A tryptophan that lies against the binder's first helix marks this site on a beta/gamma crystallin from Gammaproteobacteria. Just beyond it in the target's chain is a short helical turn of proline, serine and a second tryptophan.

Target sequence: MMSNLMRSCVAASIVFVAGQANAACKISEHWDFQGQTGVVQDNDYVRFAVQGSPEDRHLPARKNRTFWDPSWRNMISAVELSPNCKAVFFMTPGLGQGHVLVKETTPRLPENINDKTQGMICECTN

Starting minibinder, 66 residues: PPPRVPPRPGETPAEYILRIFRHTDEKYASRGFSPERRAKREAIKARFRAHVAAGGDPKDFDPDAV

Backbone model:
Amino acid sequence: MMSNLMRSCVAASIVFVAGQANAACKISEHWDFQGQTGVVQDNDYVRFAVQGSPEDRHLPARKNRTFWDPSWRNMISAVELSPNCKAVFFMTPGLGQGHVLVKETTPRLPENINDKTQGMICECTN
Amino acid sequence: PPPRVPPRPGETPAEYILRIFRHTDEKYASRGFSPERRAKREAIKARFRAHVAAGGDPKDFDPDAV
Repeated sequence: MMSNLMRSCVAASIVFVAGQANAACKISEHWDFQGQTGVVQDNDYVRFAVQGSPEDRHLPARKNRTFWDPSWRNMISAVELSPNCKAVFFMTPGLGQGHVLVKETTPRLPENINDKTQGMICECTN
Repeated sequence: PPPRVPPRPGETPAEYILRIFRHTDEKYASRGFSPERRAKREAIKARFRAHVAAGGDPKDFDPDAV
């Protein structure tokens, strides 16, 4: 009697875990959050580089949701962070050297990041 | 996230990447495109076309290479 109904109830119980859609890193094309925008969710890895790298295939396949969007390559000028989020920007293709960690909302990304990004990860805690 | 400029149905990777280069150039043109920057951007697209014509994988192309 209860086994089939209990399976359905157990599946519905998973829905009570909240907090996924609002934690994000919002990127902007121009300084001061101007121009086109994009939303990179917690745990997303977005590769902007045109070329692929073996490192991209190893790390994102394990934990991150992986995306490719070459239209953002070298185009990011600002980032707005949800609470408890940080953005990891990569200045070279792949997940190798050249990353920079941004821990606060930044309306004007510094010269070492601005318009130089080849990829990013958004990481949020909670 | 979904790409800002998504690929079209049936679009090959080479066609998509070239369209992305053109889309980027249109945005830079609205900011005042110097002759030097324009020449650099045209050279990138020419190198990309040559890479593909030679049988190169579009996703192996490095637009920042010399």

All structures and mutation effects described here come from computation, and none has been measured in an experiment.

That first tryptophan is the target's Trp68, and the turn runs from Pro70 to Trp72. The binder meets this surface with its N-terminal loop, its first helix and its C-terminal loop. Each mutant is made from and compared with the working design, initially the starting sequence.

## I17F

I17F is predicted to impair binding. Ile17, in the binder's first helix, rests against the target's Val50 and Trp68. Phenylalanine keeps both and reaches Pro70, but the binder's Tyr16 loses target Trp68 and its Ile20 loses target Pro70. The larger ring seems to gain contact at its neighbours' expense, and isoleucine stays.

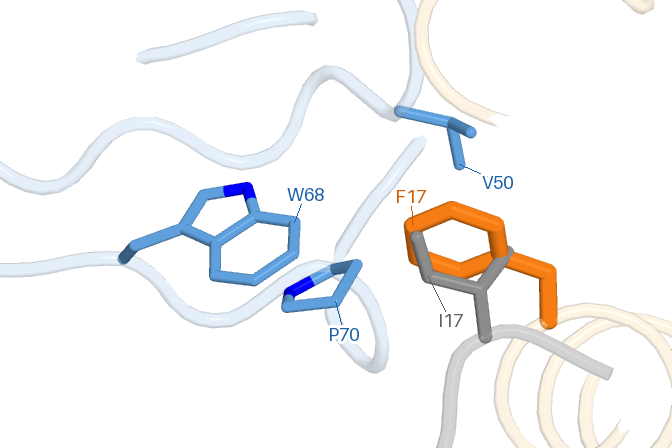
I17F is shown with the old side chain in gray, the new one in orange, and the target's Val50, Trp68 and Pro70 in blue. These views use one predicted model apiece and draw its polar contacts as dashes; some don't hold up in repeat predictions, and the text doesn't count them.

## R4P/I20V

The double mutant R4P/I20V is expected to reduce affinity sharply. The binder's Arg4, in the N-terminal loop, hydrogen-bonds to target Gln36 and Ser71 and, through its backbone, to Asp69. Its Ile20 covers target Pro70 and Ser71. Proline lacks both arginine's polar side chain and a backbone NH, while valine shortens the hydrophobic contact. The mutant cannot be placed reliably on the target, and either mutation could contribute.

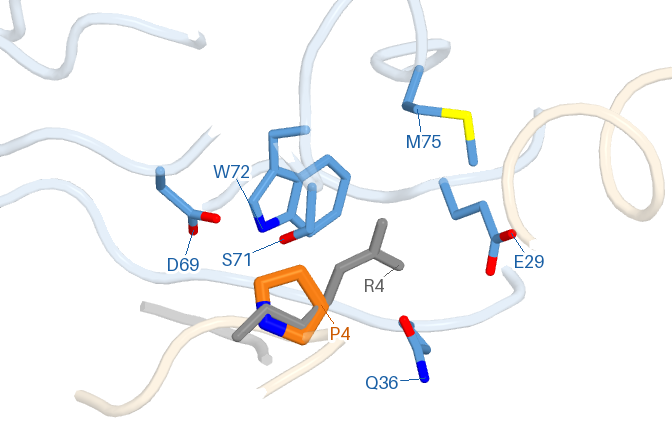
The R4P site is shown with target residues including Gln36, Asp69, Ser71 and Trp72.

## T24H

T24H is predicted to improve binding. Thr24, in the binder's first helix, only grazes the target's Met75. Histidine lies against both Met75 and Ser71 and hydrogen-bonds to the Ser71 backbone, suggesting that its ring spans a gap threonine leaves open. The binder's Arg4 also gains contact with target Glu29, and its Asp64 bonds to target Gln118. This mutant becomes the working design.

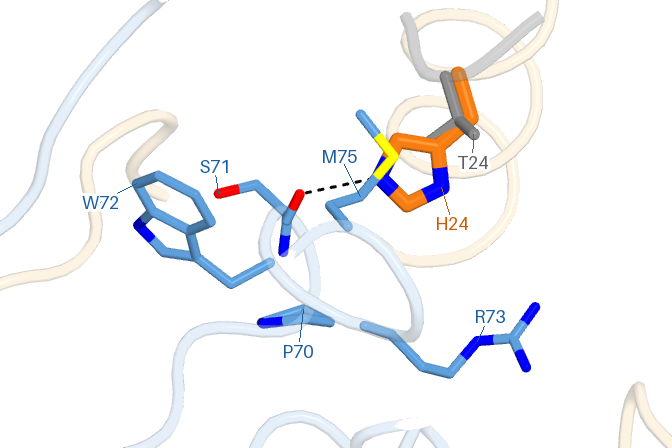
T24H appears beside the target's Pro70 to Arg73 stretch and Met75.

## H24T/R31K/P63D

H24T/R31K/P63D is far inferior by the score. Restoring the binder's Thr24 removes the histidine's bond to target Ser71. Further along the helix, Lys31 gives up arginine's hydrogen bond to target His30. In the C-terminal loop, Asp63 forms a salt bridge with target Arg73 but lacks proline's contact with Val50. The new charge pair apparently cannot offset these losses, whose separate costs are unknown.

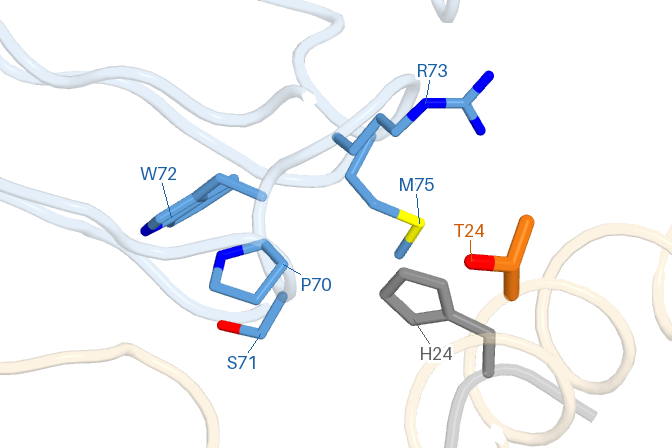
H24T is shown with target residues including Ser71 and Met75.

## P3Y/F61H/D62Q

Together, P3Y/F61H/D62Q are predicted to diminish binding greatly. All lie in the binder's terminal loops, where Pro3 sits against target Asp69, Phe61 brushes target Val50 and Gln51, and Asp62 hydrogen-bonds to that same glutamine. No dependable bound arrangement emerges for the mutant. Losing a rigid proline and a hydrophobic ring might unsettle the loops, but the contacts do not identify a cause.

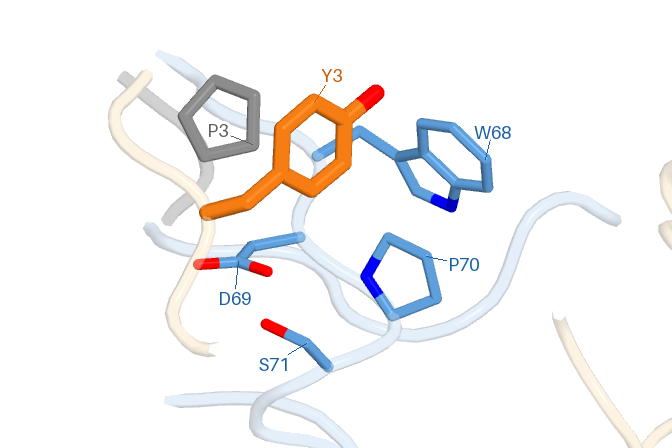
P3Y is drawn with the target's Trp68, Asp69, Pro70 and Ser71.

## P3S/R4E

P3S/R4E is expected to reduce affinity. The binder's Ser3 adds a hydrogen bond to target Asp69. Its Glu4, however, retains only the bond to target Gln36, giving up arginine's salt bridge with Glu29 and its contacts with Asp69, Ser71 and Trp72. Reversing a charge beside acidic target residues is the likelier problem, although the serine is not tested alone.

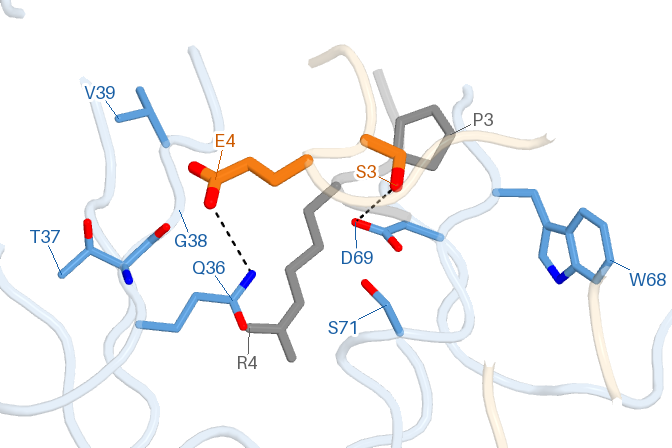
P3S/R4E is shown among target residues including Gln36, Asp69 and Ser71.

## P3I/R4G/R31W

The combination P3I/R4G/R31W is predicted to impair binding severely. Glycine removes the side chain with which the binder's Arg4 links target Glu29, Gln36 and Ser71, and replacing Pro3 probably loosens the loop further. Tryptophan puts a bulky ring where the binder's Arg31 bonded to target His30. The mutant's placement is too uncertain to describe new contacts.

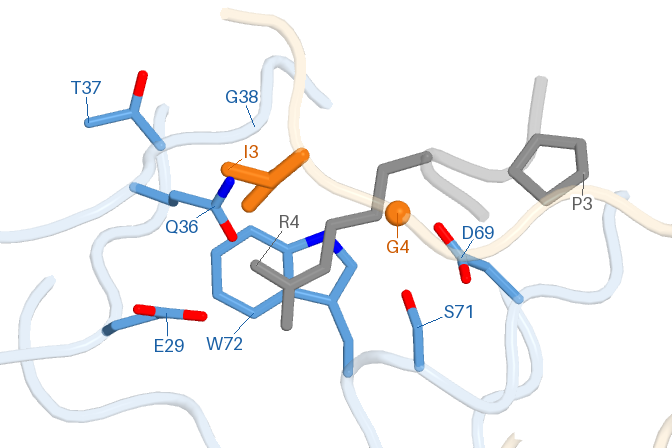
P3I/R4G is overlaid on the earlier design's pose, near target Glu29, Gln36, Asp69 and Ser71.

## R4P

On its own, R4P is far inferior by the score. Again the binder finds no convincing position on the target, so this mutation is sufficient for a large loss without I20V. The likely reason is that Arg4 uses both side chain and backbone, pairing with target Glu29, lying against Trp72 and bonding to Gln36, Asp69 and Ser71. Proline offers neither the charge nor the hydrogen-bond donors.

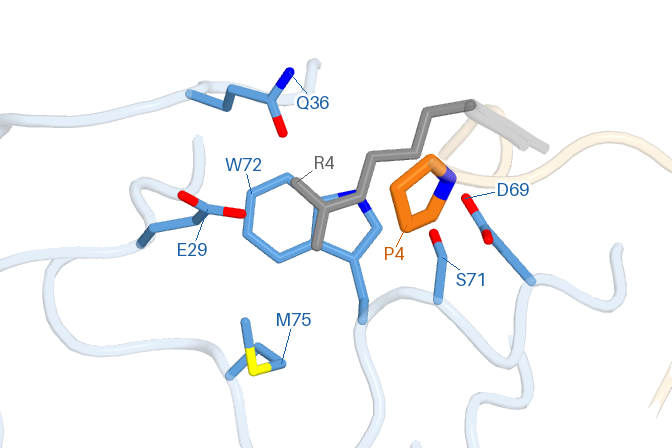
R4P is superimposed on the earlier design's pose, with target Glu29, Gln36, Asp69, Ser71 and Trp72.

## P1L

P1L is predicted to diminish binding. The binder's first residue nestles among the target's Val40, Asp44, Val46 and Phe67, a mostly hydrophobic strand surface. Leucine keeps those valines and picks up Gly38 and Val39, but leaves Asp44 and Phe67. The salt bridge from binder Lys27 to target Glu29 also disappears. Proline's compact shape appears to matter here beyond simple hydrophobicity.

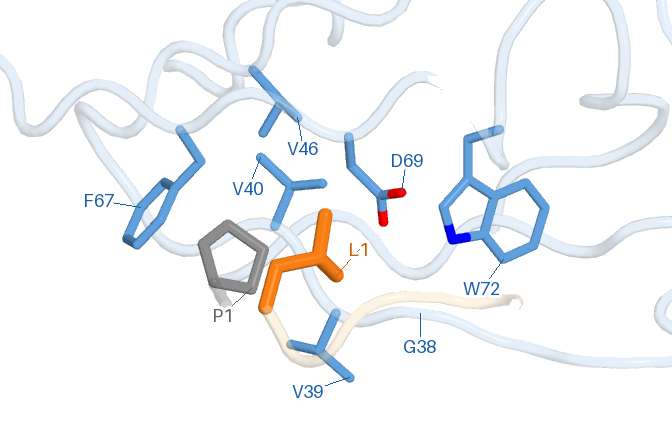
P1L is shown with target residues including Gly38, Val39, Val40, Val46 and Phe67.

## R4Y/D62Q/D64S

R4Y/D62Q/D64S is expected to reduce affinity substantially. The binder's Tyr4 merely skims target Asp69, replacing none of arginine's bonds. Its Gln62 touches target Pro54 instead of bonding to Gln51, and its Ser64 loses aspartate's links to target Arg73 and Gln118. The whole binder shifts, plausibly because both terminal loops lose charged anchors at once.

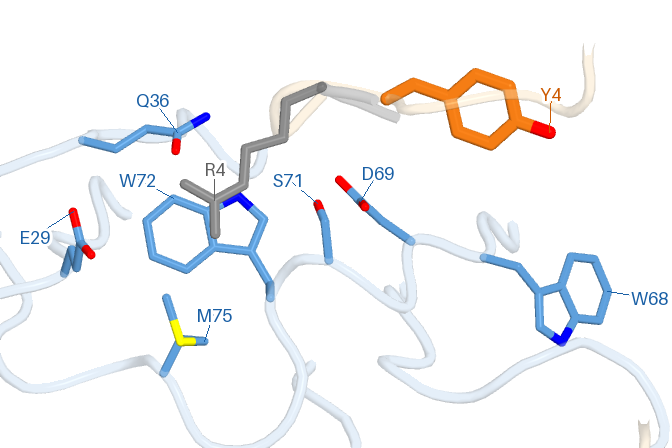
R4Y appears with target residues including Glu29, Asp69, Ser71 and Trp72.

## I20A

The single mutation I20A is predicted to impair binding strongly. Alanine still touches the target's Pro70 and Ser71, but with much less hydrophobic surface than isoleucine. The binder's Arg4 also loses packing against target Glu29 and Ser71, along with a hydrogen bond to the serine. Ile20 may therefore both fill the space over the target's turn and support the arginine.

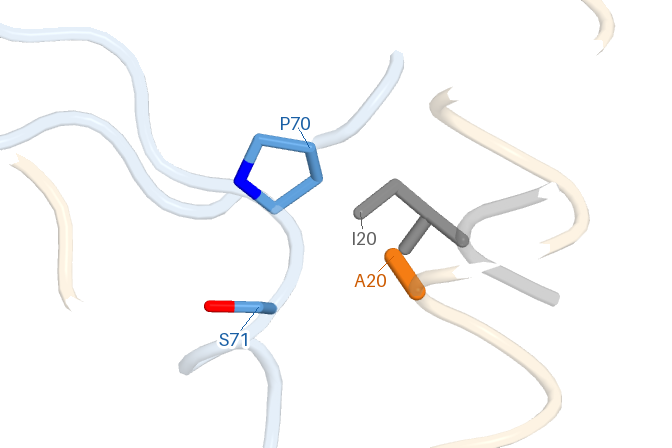
I20A is shown next to the target's Pro70 and Ser71.

## V5Y/H24T/K27R

V5Y/H24T/K27R is expected to enhance affinity. In the binder's first helix, Arg27 keeps lysine's salt bridge to target Glu29 and its contact with Met75, and lies against Gln36 where lysine made a hydrogen bond. The binder's Tyr5 meets target Ser71, as valine did, while its Thr24 again hardly reaches target Met75.

Since histidine was favored over threonine when compared alone, the gain probably comes from Tyr5, Arg27 or both, perhaps through their broad, flat groups. All three mutations pass into the working design.

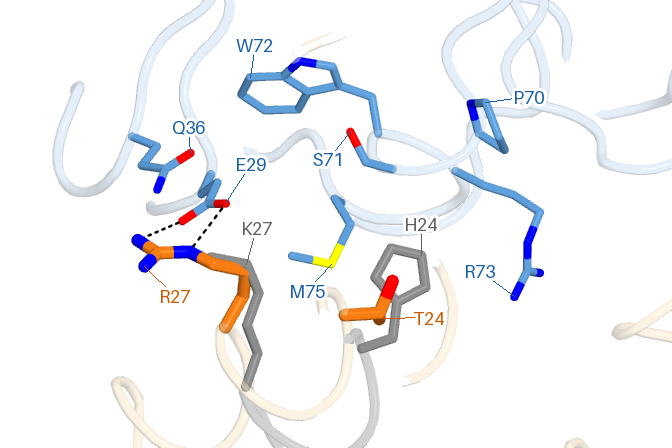
H24T/K27R is drawn with target residues including Glu29, Gln36, Ser71 and Met75.

## R41N/G56K

R41N/G56K is predicted to boost binding. Arg41, in the binder's second helix, sits close to the target's Arg73, and neutral asparagine removes that pairing of positive charges. Neither Asn41 nor the binder's loop residue 56, as glycine or lysine, holds a lasting contact with the target. Relief of repulsion is a reasonable explanation, though an indirect effect of Lys56 cannot be excluded. Both mutations are carried forward.

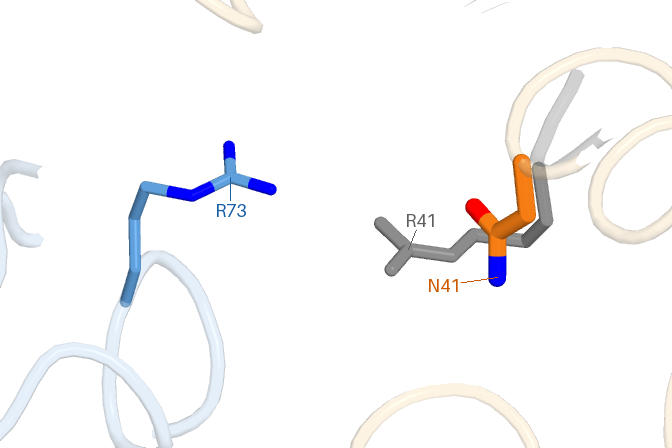
R41N is shown with the target's Arg73.

## F21Y/D64L

By the score, F21Y/D64L is markedly inferior. Tyr21, in the binder's first helix, preserves phenylalanine's contact with target Val50. Its Leu64, in contrast, loses aspartate's salt bridge to target Arg73 and hydrogen bonds to Asn74 and Gln118. Nearby, binder Asp62 loses its bond to target Gln51 and binder Pro63 leaves target Val50. This points toward D64L, without clearing the added hydroxyl of Tyr21.

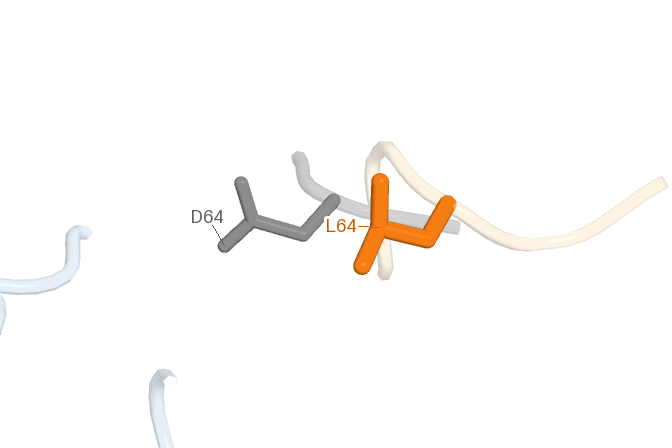
D64L is shown with the old binder laid onto the new pose and no target residue near enough to draw.

## P1L/Y16H

P1L/Y16H is predicted to diminish binding considerably. The binder's Leu1 again misses target Asp44 and Phe67, and its His16 does not maintain tyrosine's contact with target Trp68. The backbone bond between binder Lys59 and target Gly52 goes too. P1L alone cost less in an earlier working design, which suggests that losing the aromatic contact adds to the damage.

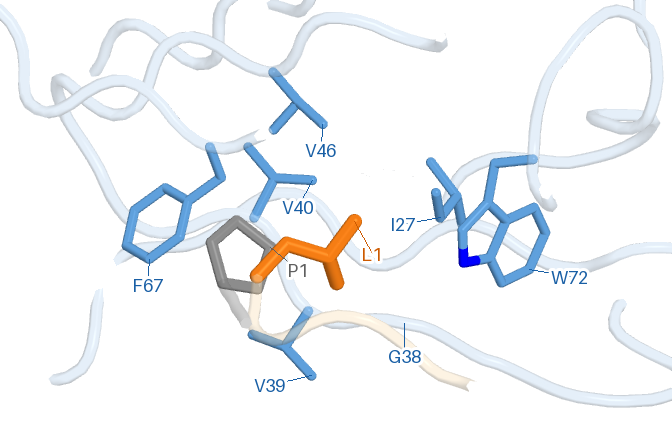
P1L appears with target residues including Gly38, Val39, Val46 and Phe67.

## Y5N/R31T/K59H

Y5N/R31T/K59H is expected to reduce affinity steeply. The binder's shorter Asn5 and Thr31 no longer reach target Ser71 and His30, respectively. Its His59 touches target Ser53, whereas lysine lay against Trp68 and made a backbone bond with Gly52. The binder shifts, and its Pro1 loses the target's valines. With losses so widespread, no single mutation can be blamed, and the working design is unchanged.

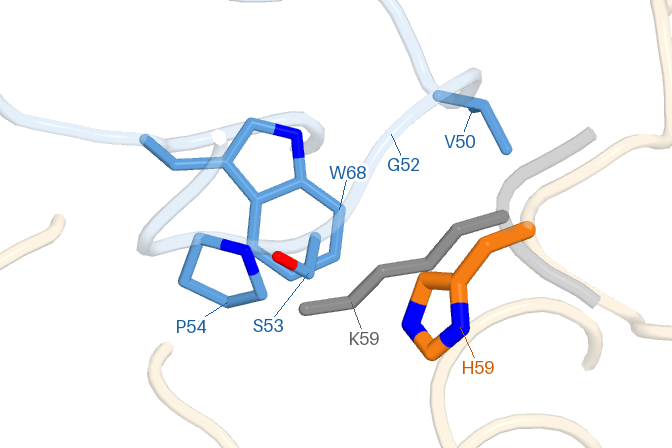
K59H is shown with the target's Val50, Gly52, Ser53, Pro54 and Trp68.

## What the target asks of a binder

The best design overall is V5Y/K27R/R41N/G56K relative to the start, and it is predicted to bind far better than that starting sequence.

Final sequence: PPPRYPPRPGETPAEYILRIFRHTDERYASRGFSPERRAKNEAIKARFRAHVAAGKDPKDFDPDAV

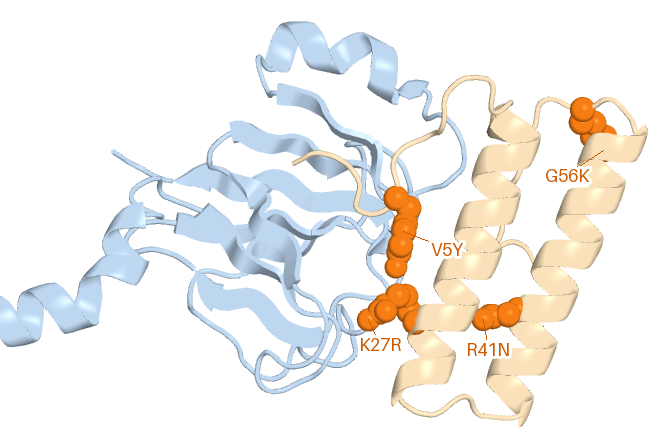
The final complex is shown with the target in pale blue, the binder in pale orange, and side chains that differ from the start as orange spheres.

In the binder's N-terminal loop, the predictions favor a compact Pro1 on the target's valines and Phe67, and an Arg4 that ties target Glu29 and Gln36 to the turn around Ser71. Every mutant that replaces this arginine fares worse, although only proline is tested alone.

Along the first helix, they favor well-fitted hydrophobic side chains: Tyr16 on target Trp68, Ile17 and Phe21 on target Val50, and Ile20 over target Pro70 and Ser71. A positive residue at binder position 27 pairs with target Glu29. Histidine at binder position 24 helps by itself, but threonine serves when accompanied by Tyr5 and Arg27.

In the C-terminal loop, the favored arrangement keeps Lys59 against target Trp68 and Gly52, Asp62 at target Gln51, Pro63 on target Val50, and an acidic Asp64 facing target Arg73. The predictions argue against leucine at binder position 1, proline at 4, phenylalanine at 17 and alanine at 20. Less directly, they also argue against removing the charges at 4 and 64 or leaving a positive side chain beside the target's Arg73.